Side-chain swaps in a nanobody against a VapC family toxin

A phenylalanine set among helical leucines marks the site studied here, on a type II toxin-antitoxin system VapC family toxin from an Omnitrophica bacterium. All structures and effects of swaps come from computation, and none has been measured experimentally.

Target sequence: MSGTSLLLDTNVAIDFLAGEEGAVSFLNDALKKESVIAVSQITRIELLSYPDISDEEQNKVKSFLDGIEVILITEEVEARAIEIRRRNRLKLPDALILATAIACESTLVSNDSQLIRADIPGATVMKIGQG

Starting nanobody: QVQLQESGGGLVQAGGSLRLSCAASGRTNIKFDMGWFRQAPGKEREFVATVFVSGGITVYADFVKGRFTLSRDNAKNMVYLQMNSLKPEDTAVYYCGAALVGFDDGSEERYPYWGQGTQVTVSS

Backbone model:
């Protein structure tokens, strides 16, 4: 496989959609390296449920989601999220996103220090700017 | 890898029309927003038009509204820029770009993939 599998947390996806330089550069570089880029179903819900989203913003989100993989919350993801929450003080959305990354053998891309420090077995977490 | 190939450029008299095409190949399982930029000699590359994957929505730079029409054919992985009522100031190399999200302030930094360009020359 010539690229890696990356799962973006919601804030990284938001930063990319907003045009933040670091997120844009990171994701464009990942595309050039032929990485598989994905988000969890939780992230899709969070992006599409933003209150008072303009038509323009909604079209950006839909284009983004059409261009990547969206990973559903399966029984495996659920079971892993339950285990994570029993052993860690993570909010449910974070546990589901981590569980998704583990189940898909994907690297979670996140700037959240709590997720980076969690050191969950089977999880690999990468910060923006770590090549 | 994504490959973009522009075609359809050429010499045309003012008031005339040209149709530019951009063919996308390579990593075709990912759907990209596609757009056109242009660069005249001694100037910076500037945004012309983009078409979103979702909804078929198009956005045009102010200087070309009403004269240019962008369309896409997803079955052929093609986008087309129909340019009518051409003016000498439209003379430039026209580049096709592809990005996960192409709509915004016209920033070329959003576009990881570019074609090599096609020359459009409009004589007076």

Residues are numbered sequentially along each chain, without an antibody scheme. The starting nanobody sets CDR3 Leu100 and Val101 against the target's Phe16, with CDR1 near target Leu31 and CDR2 near target Ser63. Each step alters the nanobody and is compared with the baseline, the best design so far.

1. F103L, in CDR3, is predicted to weaken binding. Phe103 only grazes the target's Lys60, whereas leucine lies against target Leu17, Glu57 and Lys60 and forms backbone hydrogen bonds with Leu17 and Lys60. These added contacts do not explain the decline, and phenylalanine stays.

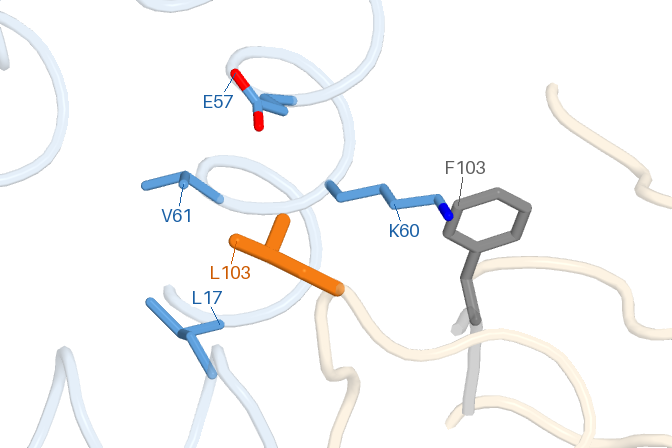
F103L near target Leu17, Glu57 and Lys60, with the old binder overlaid on the new pose; old side chains are gray, new ones orange and target residues blue. Dashes in these pictures mark polar contacts in a single prediction; the text counts only contacts that most of the models share.

2. D104W leaves computed binding essentially unchanged. CDR3 Asp104 has no lasting contact, while tryptophan hydrogen-bonds to target Glu56 and rests against it and Lys60. The binder's Leu100 loses target Ile68, perhaps offsetting the gain. The baseline stands.

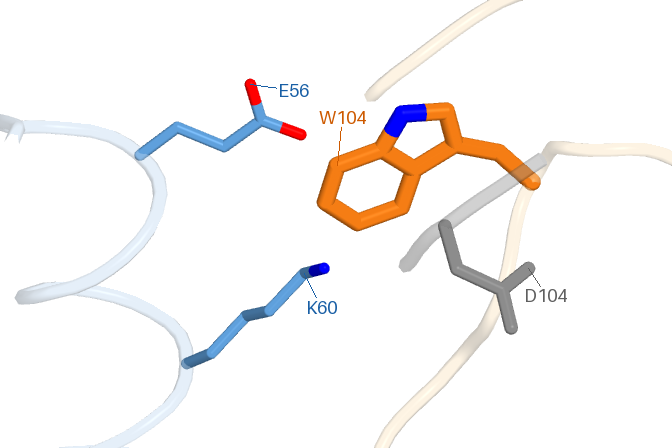
D104W beside target Glu56 and Lys60.

3. With L100E/E109D, both in CDR3, computed binding goes down sharply, and no reliable complex emerges. Leu100 ordinarily nestles among target Phe16, Leu31, Gly67 and Ile68, while the Glu109 backbone bonds to target Asn28. Burying a carboxylate in that nonpolar patch is the likelier cause, though the rejected swaps are not separated.

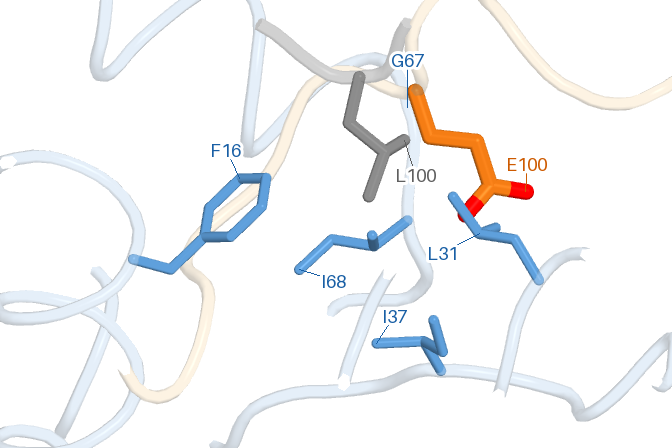
L100E, overlaid on the earlier pose, among target Phe16, Leu31, Ile37, Gly67 and Ile68.

4. S54A/P112A is expected to reduce affinity. In CDR2, Ser54 touches target Lys62 and bonds through its backbone to Ser63; alanine meets Asn59 and Lys60 instead. In CDR3, Pro112 covers target Asn28 and Lys32, but alanine retains only Asn28. The binder's Val101 also leaves target Phe16, suggesting a shifted fit. Neither swap is kept.

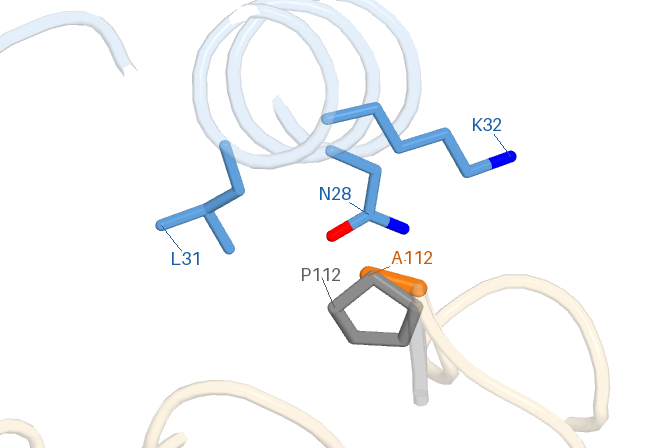
P112A with target Asn28, Leu31 and Lys32.

5. N29D is predicted to strengthen binding and enters the baseline. CDR1 Asn29 makes no steady contact, and aspartate merely brushes target Val36 and Gly67. The binder's Ser54, however, gains hydrogen bonds to target Asp66 and the Lys62 backbone, while Leu100 loses target Ile68. The benefit may therefore be indirect, through the seating of the loops.

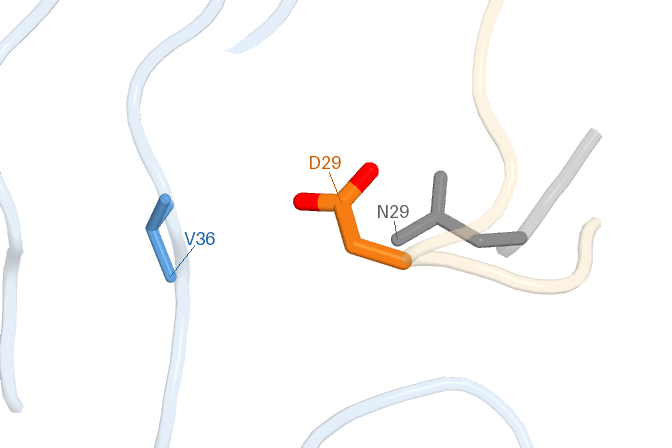
N29D near target Val36.

6. F32N/S54I is expected to reduce affinity greatly, and the nanobody cannot be placed with confidence. CDR1 Phe32 had leaned on target Leu31, and Ser54 had bonded to target Lys62 and Asp66. Asparagine offers little nonpolar surface and isoleucine has no hydroxyl, so either could be responsible. Both are discarded.

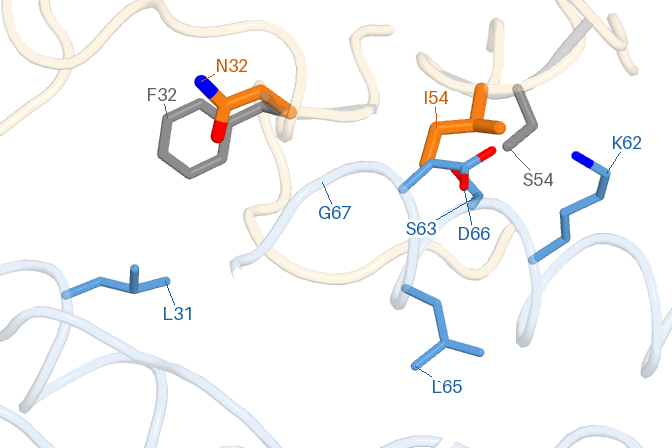
F32N/S54I, overlaid on the earlier pose, near target Leu31, Lys62, Ser63 and Asp66.

7. Computed binding goes down steeply with D33R/E109R, again without a credible complex. In the retained baseline, CDR1 Asp33 hydrogen-bonds to target Ser63, and the Glu109 backbone to target Asn28. Replacing both acids with long cations may crowd the interface or repel the site's lysines.

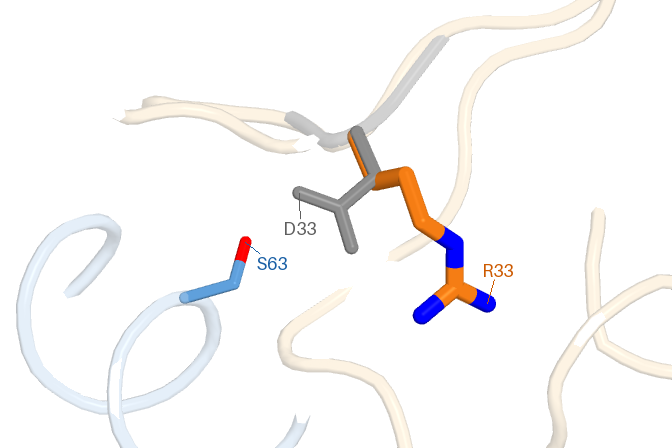
D33R, overlaid on the earlier pose, beside target Ser63.

8. E109M/P112A is predicted to weaken binding substantially and is dropped. Methionine preserves the backbone bond to target Asn28 and adds contact with Glu21 and Val24, but Ala112 again gives up target Lys32. The binder's CDR1 also loses contacts with target Leu31, Glu34 and Gly67. P112A recurs from step 4, hinting that the rigid proline matters, although it is not isolated.

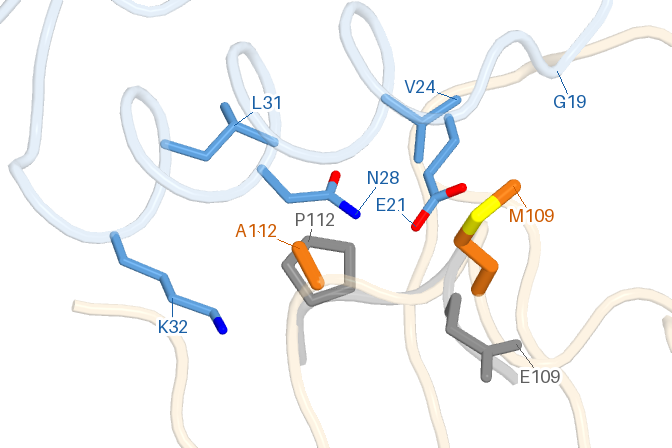
E109M/P112A with target Glu21, Val24, Asn28 and Lys32.

9. For R27H/I57Q, computed binding goes down, and the baseline holds. CDR1 Arg27 hydrogen-bonds to the target backbone at Leu31 and Ser35 and lies along Glu34; the shorter histidine sustains none of this. In CDR2, Gln57 adds a hydrogen bond to target Asn59, which isoleucine only touched. Losing arginine's reach plausibly outweighs that gain.

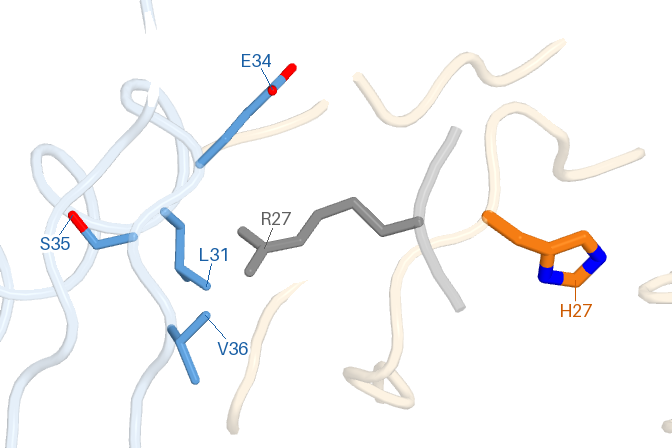
R27H near target Leu31, Glu34 and Ser35.

10. F52D/F103P is expected to reduce affinity and is not retained. CDR2 Phe52 rests on target Asn59 and Ser63, whereas aspartate scarcely reaches Ser63. Pro103 meets target Gly19 instead of Lys60, and the binder's Asp33 loses its bond to target Ser63. Proline may reshape CDR3, but the blame cannot be divided.

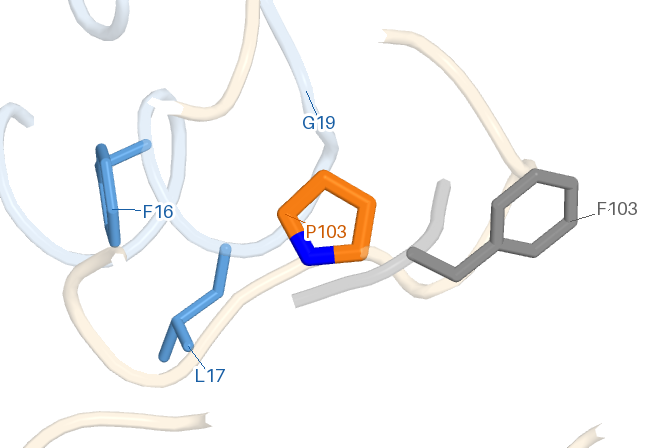
F103P near target Phe16, Leu17 and Gly19, with the old binder overlaid on the new pose.

11. F52D/V53H, both in CDR2, is expected to enhance affinity and becomes part of the baseline. Asp52 now hydrogen-bonds to target Ser63, replacing the bond from the binder's Asp33. His53 bonds to the Ser63 backbone and, like valine, lies against target Asp66. The binder's Lys31 gains a salt bridge to Asp66, while Ser54 releases target Lys62. Polar side chains seem to suit this polar helix face, though credit belongs to the pair.

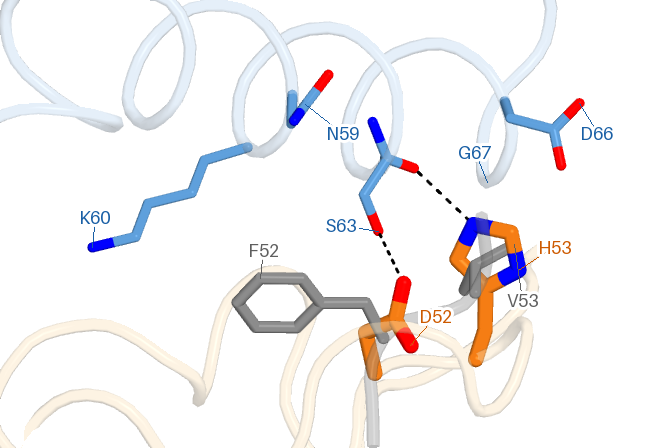
F52D/V53H with target Asn59, Ser63 and Asp66.

12. F32W/L100F is predicted to weaken binding markedly. Trp32 presses on target Leu31, which Phe32 now only skims. Phe100 keeps leucine's contacts with target Phe16 and Leu31 and adds Ile37, Phe64 and Ile68. The contacts alone do not account for the loss; the larger rings may overfill the space. Both swaps are rejected.

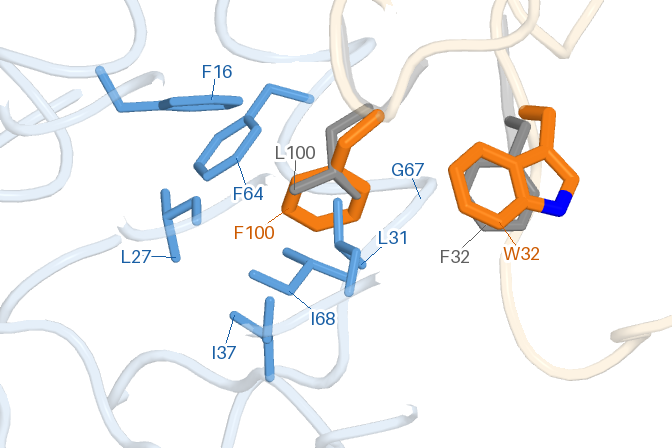
F32W/L100F among target Phe16, Leu31, Ile37, Phe64 and Ile68.

13. With F32S/R110S, computed binding goes far down and no dependable placement remains. In the baseline, which stays, CDR3 Arg110 hydrogen-bonds to the target backbone at Phe16 and Leu17. Serine is probably too short to do so, and the other swap removes the ring beside target Leu31.

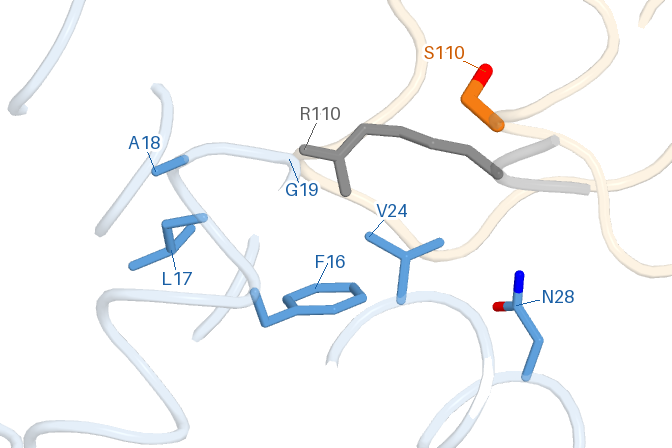
R110S near target Phe16, Leu17 and Gly19.

14. D52Q/Y113S is expected to reduce affinity. Gln52 trades aspartate's hydrogen bond with target Ser63 for one with the Asn59 backbone, still touching Ser63. CDR3 Tyr113 both covers target Leu31 and bonds to its backbone, while serine does neither. That loss seems the larger liability, and neither swap is carried forward.

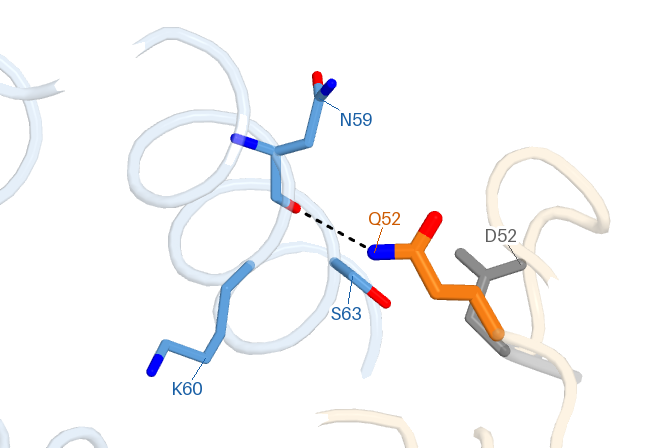
D52Q with target Asn59, Lys60 and Ser63.

15. Computed binding goes down for I30L/F103H, leaving the baseline unchanged. CDR1 Ile30 lightly touches target Leu31, Ile37 and Gly67; leucine brushes only Gly67. Phe103 by now lies against target Lys60 and Ser63, but histidine keeps only Lys60. The binder's Arg27 also loses target Leu31 and Glu34, so both loops may sit less snugly.

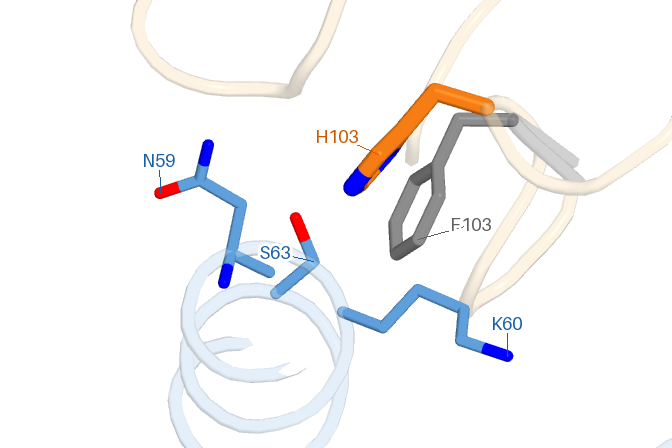
F103H beside target Asn59, Lys60 and Ser63.

16. R110Y is predicted to weaken binding, so arginine stays. Tyrosine settles against target Val24 but forfeits the hydrogen bonds to the target backbone at Phe16 and Leu17. As a lone swap, it suggests that a long, flexible donor serves here better than an aromatic ring.

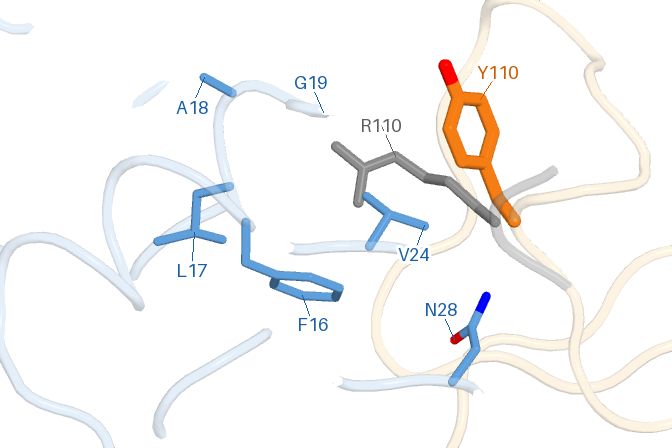
R110Y near target Phe16, Leu17 and Val24.

17. F32Y/F103S is expected to reduce affinity and is set aside. Tyr32 grazes target Leu31 much as phenylalanine does, whereas Ser103 abandons target Lys60 and Ser63. The hydrogen bond to Ser63 passes from the binder's Asp52 back to Asp33. The missing ring at 103 is a plausible, unisolated cause.

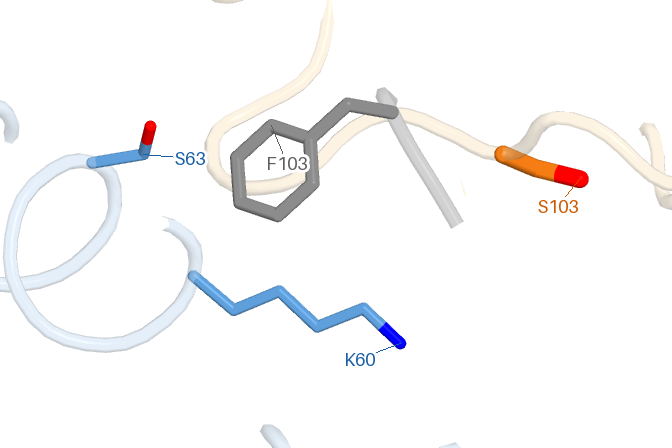
F103S beside target Lys60 and Ser63.

The best design carries N29D/F52D/V53H. Its modelled interface is confident, and its predicted binding is far stronger than that of the starting nanobody.

Final nanobody: QVQLQESGGGLVQAGGSLRLSCAASGRTDIKFDMGWFRQAPGKEREFVATVDHSGGITVYADFVKGRFTLSRDNAKNMVYLQMNSLKPEDTAVYYCGAALVGFDDGSEERYPYWGQGTQVTVSS

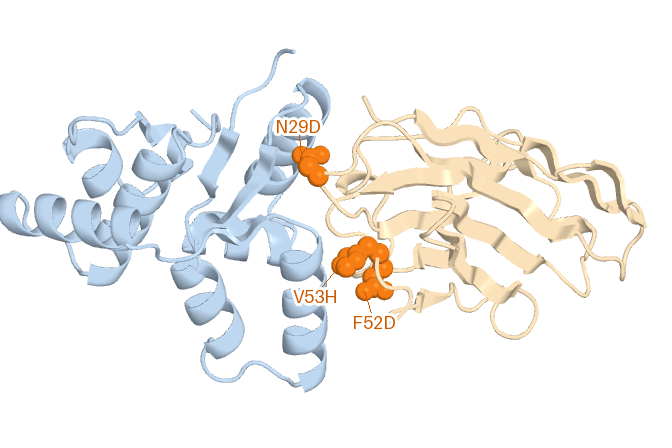
The final complex, with the target pale blue, the binder pale orange and the side chains that differ from the start as orange spheres.

The predictions favor a binder that covers the target's Phe16, Leu31 and Phe64 with moderately sized aliphatic side chains, here Leu100 and Val101. Around this core, they favor long donors that reach the target backbone, Arg27 and Arg110, together with Pro112 and Tyr113 over target Leu31. The polar helix face appears best served by the binder's Asp52 and His53 at target Ser63, and by salt bridges from binder Lys31 to target Asp66 and binder Asp104 to target Lys60. Aspartate is preferred at binder position 29, apparently for indirect reasons.

The predictions argue against shortening either arginine, placing charge or extra bulk at binder position 100, or replacing the binder's Phe32 or Phe103, although much of this evidence comes from paired swaps. Additional contacts alone are no assurance of stronger computed binding.